# An antibody Fv against an Xre/MbcA/ParS-like antitoxin domain

The surface covered by this antibody is a largely hydrophobic patch of helices and loops near the C-terminus of the target, an antitoxin Xre/MbcA/ParS-like toxin-binding domain-containing protein from Pseudomonadota. All structures and binding effects described here come from computation, not measurement.

Target sequence: MEKNLAERRGVMALKGVNIPESVFHDQREYIKVVRHGIQGSVIKEAMIAMGVNRDVFLRLLDVDSSNLSKYYRRRLHRKDSEEVLDTLRVYREAVNVFGNVEVARDWLGTPINALSGSKPIDMFDTSEGRSLVRSILRKIEHGEFS

Starting Fv: VH: QVQLVQSGAEVKKPGSSVKVSCKASGGSIYDQFISWVRQAPGQGLEWMGWILLEYRAANYAQKFQGRVIITADESSNTAYMELNSLKSEDTAVYYCAKDLSFNDGGTQYFERGAFDIWGQGTMVTVSS VL: DIVLTQTPLSLPVSLGDQASISCRSSQSLLDDKGDNLLHWYLQKPGQSPKLLIYKASNRFSGVPDRFSGSGSGTDFTLKISRVEAEDLGVYFCSQGLRGYPITFGAGTKLELK

Structure prediction before any mutation:
Amino acid sequence: MEKNLAERRGVMALKGVNIPESVFHDQREYIKVVRHGIQGSVIKEAMIAMGVNRDVFLRLLDVDSSNLSKYYRRRLHRKDSEEVLDTLRVYREAVNVFGNVEVARDWLGTPINALSGSKPIDMFDTSEGRSLVRSILRKIEHGEFS
Amino acid sequence: QVQLVQSGAEVKKPGSSVKVSCKASGGSIYDQFISWVRQAPGQGLEWMGWILLEYRAANYAQKFQGRVIITADESSNTAYMELNSLKSEDTAVYYCAKDLSFNDGGTQYFERGAFDIWGQGTMVTVSS
Amino acid sequence: DIVLTQTPLSLPVSLGDQASISCRSSQSLLDDKGDNLLHWYLQKPGQSPKLLIYKASNRFSGVPDRFSGSGSGTDFTLKISRVEAEDLGVYFCSQGLRGYPITFGAGTKLELK
């Protein structure tokens, strides 16, 4: 029941992103895809799906602005693939909790005191930052809707 | 004991907007879920959305998405509901309501949709 | 959206009668913790709703023990063992199942014969 809603919201959240849905609910598939490496074109698709600019991914991948476009045309190494996929998982979870892409995006761009005035989206550049956003989303979850 | 007191009745024209306030006393709304629920004359109850000020999170029933804005202000301990592009079918009593919550060992729990405290209601009449 | 169907819509009683109100959900309200997220309210004329029962069977603070709730999954019942004048009004069920918008039943009017 709740699982079917989460799957539908996950598909809505990542519309246009060329990553199989199984990656987000099957740990073995996730590990397999991370080890193989995802196509760099997924970075542009993720920016569109999340409604964010390049700066989020420049920080996430720790790369110069001039080098990001080189990533679009190649298969990403394991480390970068995991950073991108984990970012997509947190975004997917935000859309699931709010039940609406526009509401989730608005929240991700809102400075909140629980993050010392930082926006949730600005916490995505580290694994620990993503974990903190997940914990906040769990506290909000009682209010999520279709 | 927490109490919710709402702003007074309003008469509005179609196409206009209304903003209803809900001031809390006897406790803070900062870490509480505050919902807005309306009731058309002689009709049942309709949930509109909620706010959780602590994380600046708000969410809306799909029917109202794009027309309703729910906000809150910590310093005044007041929640607000603004409904835009009013139509005659928006004529209703509008309630704010708080989810039942309790604390166990420093962890706060909420009973979703179990509203233990309600405001007195605000009648909004939309007519030409 | 989860639809809650209350029966009856009107329940005429004499004071001292037992009353029973049904709420049926279009899908199970049982969550992953084993809780039924179904709640009951009484609304008296000109007043806000008042919480009576939460999570199917838990009486809210200050609610008399003549009120009891039961049921699980999709079928729920509110019972009043001996109706008093102060119990007259409209009873609503509501559901708070996570992942769905909160919805209410249409109400059952408890009124004197």

Numbering runs sequentially along each chain. Antibody residues are marked HC (heavy chain) or LC (light chain), and unmarked residues are the target's. Initially, CDR-H2 covers Phe98, Ile136, Ile140 and the loop from Thr110 to Ala114, while CDR-L3 reaches Leu5, Arg9 and His142. Each variant is built from and compared with the parent, the best design so far.

## The heavy chain over Ile140 and Phe98

The first variant combines HC p.Phe33Ala and HC p.Trp50Lys. HC Phe33 grazes Ile140, and HC Trp50 rests against it. The pair is predicted to impair binding severely. No reliable binding geometry emerges, plausibly because two aromatic rings vanish and a charge arrives beside a nonpolar residue.

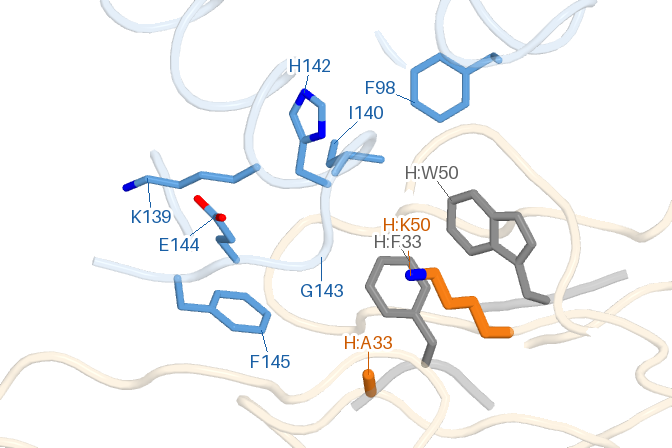
HC p.Trp50Lys and HC p.Phe33Ala near Phe98, Ile140 and Phe145, with old side chains gray, new ones orange and target residues blue. Dashes in these pictures mark polar contacts in a single prediction; the text follows the consensus of the predictions, so the two can differ.

HC p.Tyr55Lys comes with HC p.Arg112Ser. HC Tyr55 lies against Ala114, Ile136 and Ile140 and hydrogen-bonds through its backbone to Trp107; HC Arg112 has no lasting contact. This variant scores far below the parent. Its placement is uncertain, but lysine seems a poor substitute for a ring among hydrophobic neighbours.

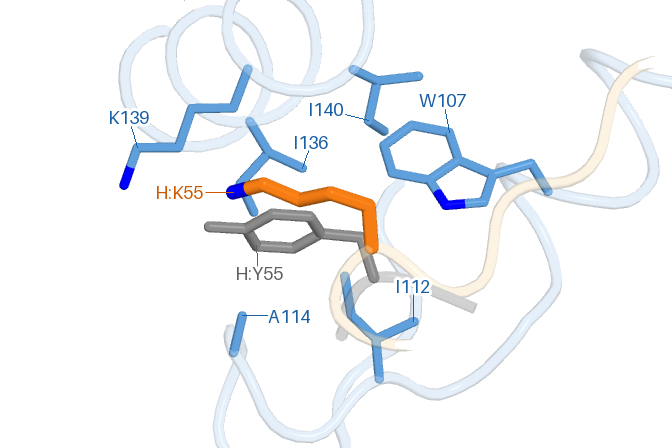
HC p.Tyr55Lys, overlaid on the parent's pose, with Trp107, Ala114, Ile136 and Ile140.

HC p.Trp50Val and HC p.Asn59Ala shorten the tryptophan on Ile140 and an asparagine that touches Phe98 and hydrogen-bonds to its backbone. The result is a predicted loss. HC Val50 falls short of the target, HC Ala59 only brushes Phe98, and LC Arg98 leaves His142. New contacts, from HC Phe33 to Gly143 and HC Arg112 to the Ile140 backbone, apparently cannot compensate.

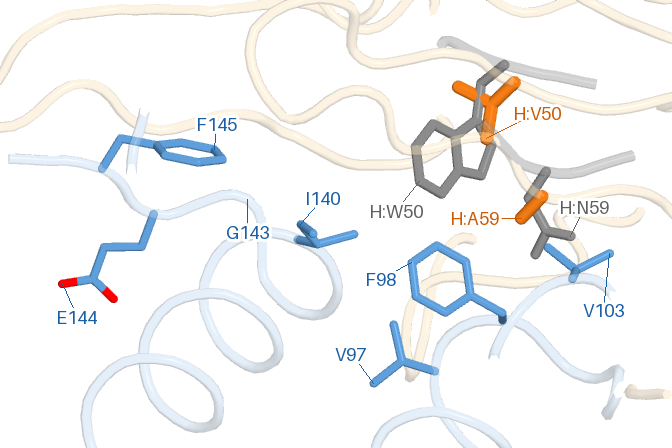
HC p.Asn59Ala and HC p.Trp50Val with Val97, Phe98, Val103 and Ile140.

HC p.Tyr55Arg replaces the ring beside Ile136 and Ile140, while HC p.Asp99Glu lengthens a residue with no stable target contact. Together they come out far behind in the prediction. The complex is poorly defined; a charge in the tyrosine's nonpolar site is again a likely cause.

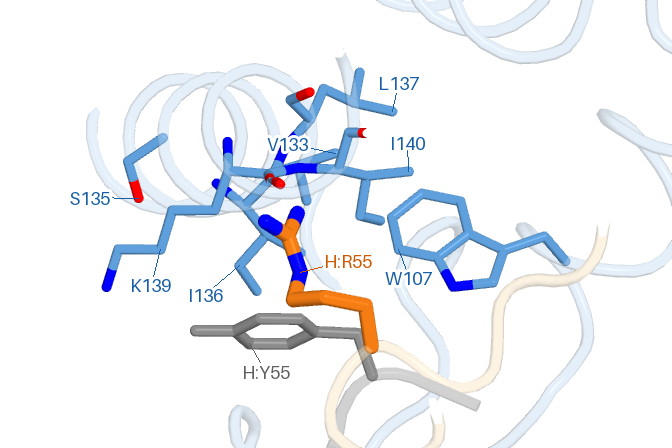
HC p.Tyr55Arg, superimposed on the parent's pose, with Trp107, Ile136, Lys139 and Ile140.

HC p.Ala57Lys and HC p.Asn59Leu alter two residues that lie against Phe98. The combination is predicted to be highly damaging. No dependable arrangement is found. A long, charged lysine may not fit where alanine sits, although leucine also gives up the asparagine's hydrogen bond.

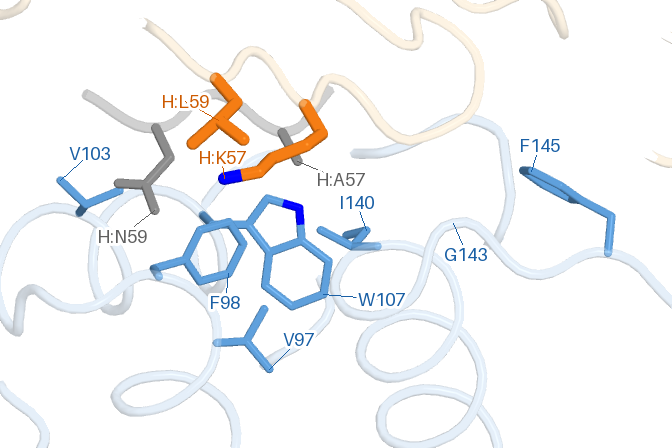
HC p.Ala57Lys and HC p.Asn59Leu with Phe98, Val103, Trp107 and Ile140.

Another variant pairs HC p.Arg56Ile, where arginine lies along Thr110 and Ile112, with HC p.Asn59His at the Phe98 contact. A large predicted loss follows, with no trustworthy pose. Isoleucine may lack the arginine's reach, or histidine may crowd Phe98; the effects cannot be separated.

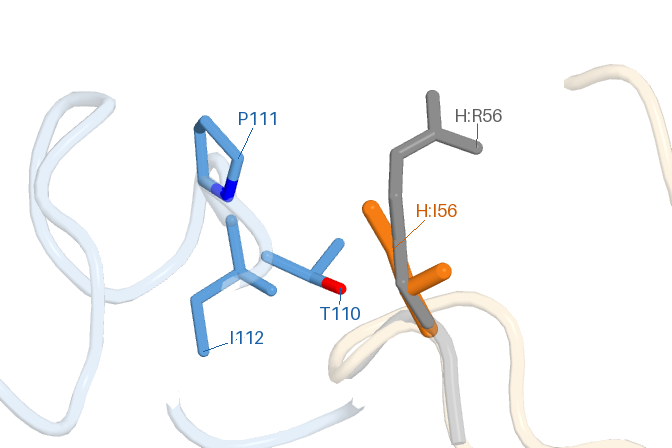
HC p.Arg56Ile beside Thr110, Pro111 and Ile112.

HC p.Phe33Ile and HC p.Tyr55Asp exchange the ring that skims Ile140 and the ring nestled among Ala114, Ile136 and Ile140. The variant scores well below the parent, and its position on the target is unresolved. With charges of both signs faring badly at HC 55, the site probably needs nonpolar bulk, though each was accompanied by another change.

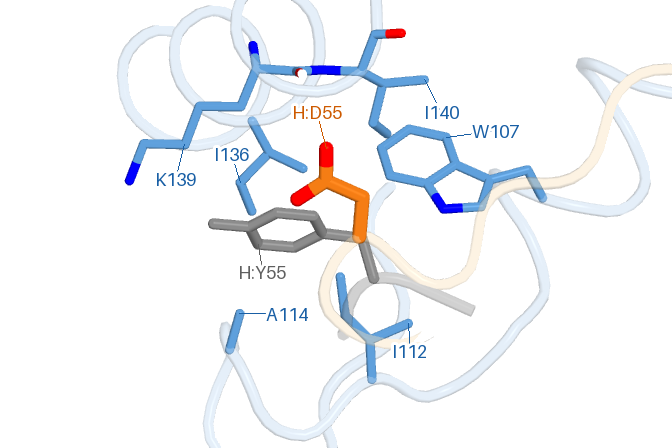
HC p.Tyr55Asp, laid over the parent's pose, with Trp107, Ala114, Ile136 and Ile140.

## The CDR3 loops and the target's C-terminus

HC p.Gln108Met is combined with LC p.Gly99Asn. HC Gln108 makes no persistent contact, while the LC Gly99 backbone hydrogen-bonds to Arg9. The pair is predicted to improve binding and becomes the parent. HC Met108 forms a backbone-to-backbone hydrogen bond with Phe145. LC Asn99 keeps the Arg9 bond and also touches and hydrogen-bonds to Glu141, a natural partner for an amide. Both changes may help secure the target's tail.

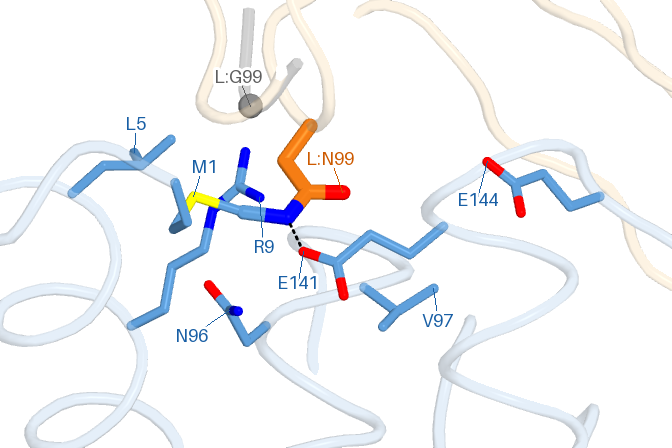
LC p.Gly99Asn with Leu5, Arg9 and Glu141.

Next come HC p.Phe33Ser and LC p.Arg98Ser. In the new parent, HC Phe33 lies against Phe145, and LC Arg98 contacts His142 and hydrogen-bonds to its backbone. The variant comes out behind in the prediction. HC Ser33 loses touch with the target, and LC Ser98 only grazes Glu141. The hydrogen bond from HC Tyr30 to Asn113 and the salt bridge from LC Lys33 to Glu144 also disappear. Although CDR-H2 gains contacts with Lys139, Ile140 and Phe145, the serines seem too short to hold the tail.

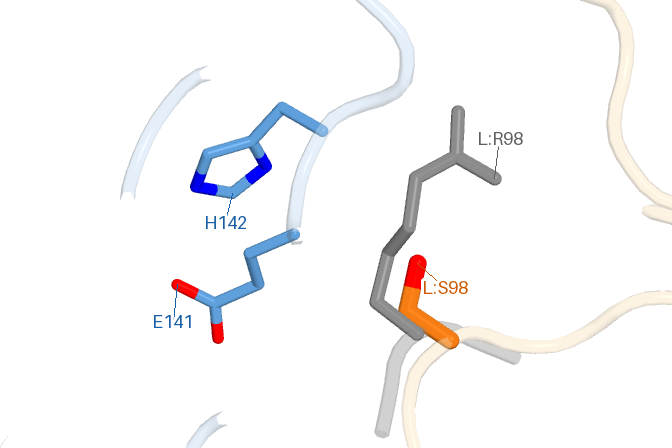
LC p.Arg98Ser with Glu141 and His142.

HC p.Trp50Leu reduces the side chain on Ile140, and HC p.Thr107Trp enlarges one that touches Glu144. They are predicted to impair binding sharply. The docking is uncertain, so there are no contacts to explain this, but leucine may cover Ile140 less well than tryptophan does.

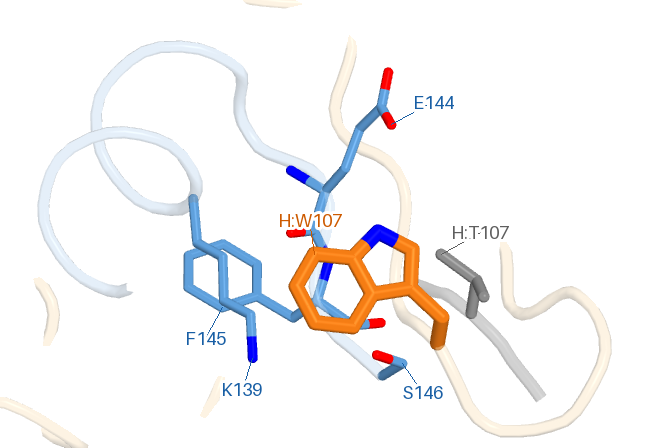
HC p.Thr107Trp, placed on the parent's pose, with Lys139, Glu144, Phe145 and Ser146.

## CDR-H2 and its neighbours

HC p.Trp50Val returns, now with HC p.Arg56Val, altering the contacts with Ile140 and with Thr110 and Ile112 respectively. The predicted loss is large. HC Val56 still meets both its partners, but HC Val50 again fails to reach the target. Hydrogen bonds to Asn113, Arg9 and the His142 backbone are lost, despite added contacts with Lys139, Ile140 and Gly143. Losing the tryptophan probably shifts the interface, though the arginine may matter too.

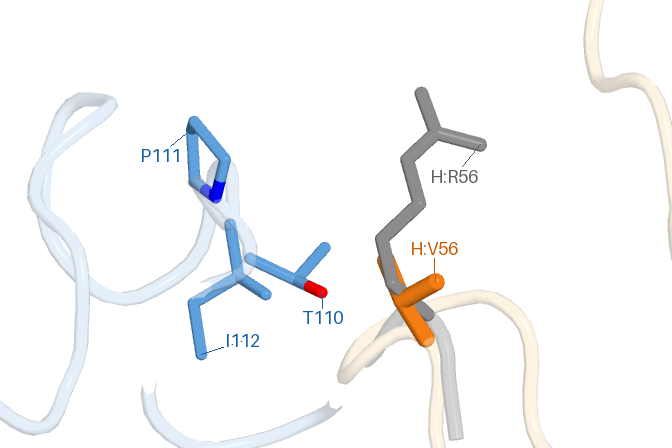
HC p.Arg56Val with Thr110, Pro111 and Ile112.

HC p.Phe33Tyr adds a hydroxyl to the ring on Phe145, while HC p.Asn59Val replaces the amide bonded to the Phe98 backbone. This variant scores above the parent and takes its place. HC Tyr33 keeps Phe145, adds Gly143 and hydrogen-bonds to the Ile140 backbone. HC Val59 stays against Phe98 without a hydrogen bond, and HC Tyr60 meets Val103. Tyrosine plausibly helps by adding a polar anchor while preserving the ring, and the asparagine's bond appears dispensable here.

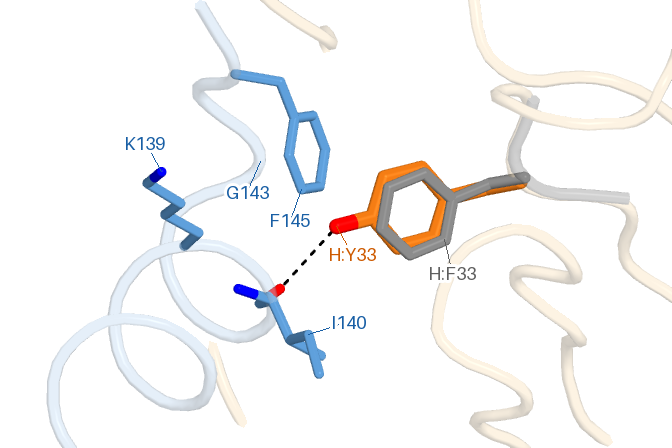
HC p.Phe33Tyr with Lys139, Ile140, Gly143 and Phe145.

In HC p.Glu54Ile with HC p.Ala58Thr, the old glutamate has no consistent contact, and the alanine lightly touches Phe98 and Val103. The pair is predicted to be advantageous and is carried forward. HC Ile54 settles against Phe145, while HC Thr58 remains peripheral. HC Leu52 and HC Ala57 now reach Ile140, and HC Tyr55 reaches Lys139. A fuller hydrophobic enclosure of Phe145 and Ile140 is the likely reason, although neither change is tested alone.

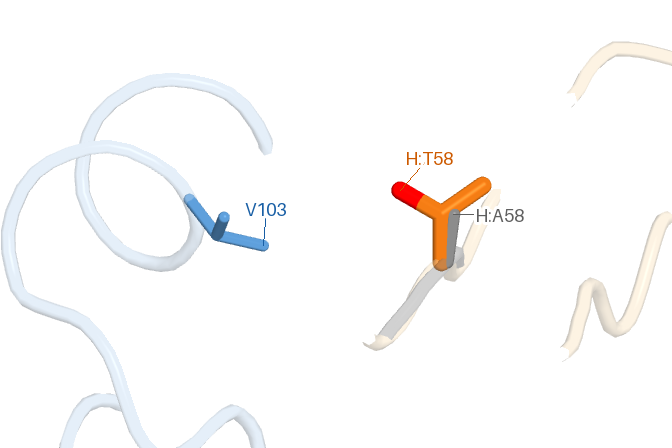
HC p.Ala58Thr beside Val103.

HC p.Tyr55Phe removes the hydroxyl from the ring contacting Ala114, Ile136, Lys139, Ile140 and Phe145. It accompanies HC p.Thr107His, where threonine skims Glu144, Phe145 and Ser146. The changes are predicted to be tolerated, scoring about level with the parent, which is retained. HC Phe55 preserves those contacts and the backbone bond to Trp107, suggesting that the ring matters more than the hydroxyl. HC His107 lies against Glu144 and Phe145 and hydrogen-bonds to Glu144 and Ser146, but HC Tyr33 loses Phe145, perhaps offsetting any benefit.

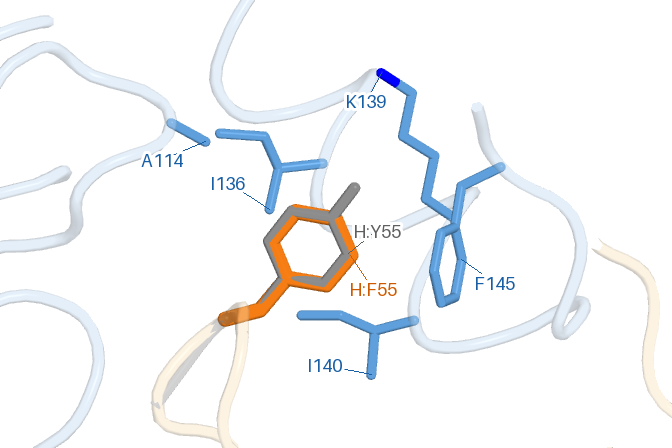
HC p.Tyr55Phe with Ala114, Ile136, Lys139, Ile140 and Phe145.

## The interface as a whole

The best design carries HC p.Phe33Tyr, HC p.Glu54Ile, HC p.Ala58Thr, HC p.Asn59Val, HC p.Gln108Met and LC p.Gly99Asn. It scores far above the starting antibody, with a confidently modelled interface.

Final Fv: VH: QVQLVQSGAEVKKPGSSVKVSCKASGGSIYDQYISWVRQAPGQGLEWMGWILLIYRATVYAQKFQGRVIITADESSNTAYMELNSLKSEDTAVYYCAKDLSFNDGGTMYFERGAFDIWGQGTMVTVSS VL: DIVLTQTPLSLPVSLGDQASISCRSSQSLLDDKGDNLLHWYLQKPGQSPKLLIYKASNRFSGVPDRFSGSGSGTDFTLKISRVEAEDLGVYFCSQGLRNYPITFGAGTKLELK

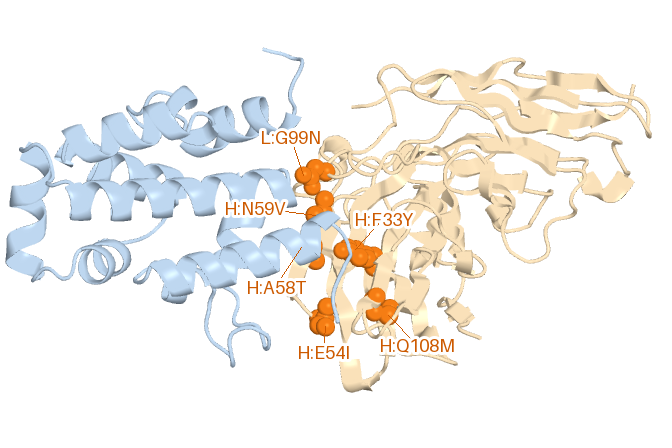
The final complex, with the target pale blue, the antibody pale orange and side chains that differ from the start shown as orange spheres.

The predictions favor an aromatic and aliphatic cover over Ile140 and Phe145: tryptophan at HC 50, tyrosine or phenylalanine at HC 55, tyrosine at HC 33, and leucine and isoleucine at HC 52 and HC 54. Against Phe98 they favor compact nonpolar residues, alanine at HC 57 and valine at HC 59. Around this core, the preferred design uses HC Arg56 along Thr110 to Ile112, LC Arg98 on His142, LC Asn99 on Glu141 and LC Lys33 on Glu144, with the backbones of HC Met108 and HC Phe110 bonded to the target's tail.

Since every change was made in a pair, these single-position preferences are inferences. With that caution, the predictions argue against charges at HC 50, HC 55 or HC 57, against shortening the arginines at HC 56 and LC 98, and against giving up the aromatic rings around Ile140.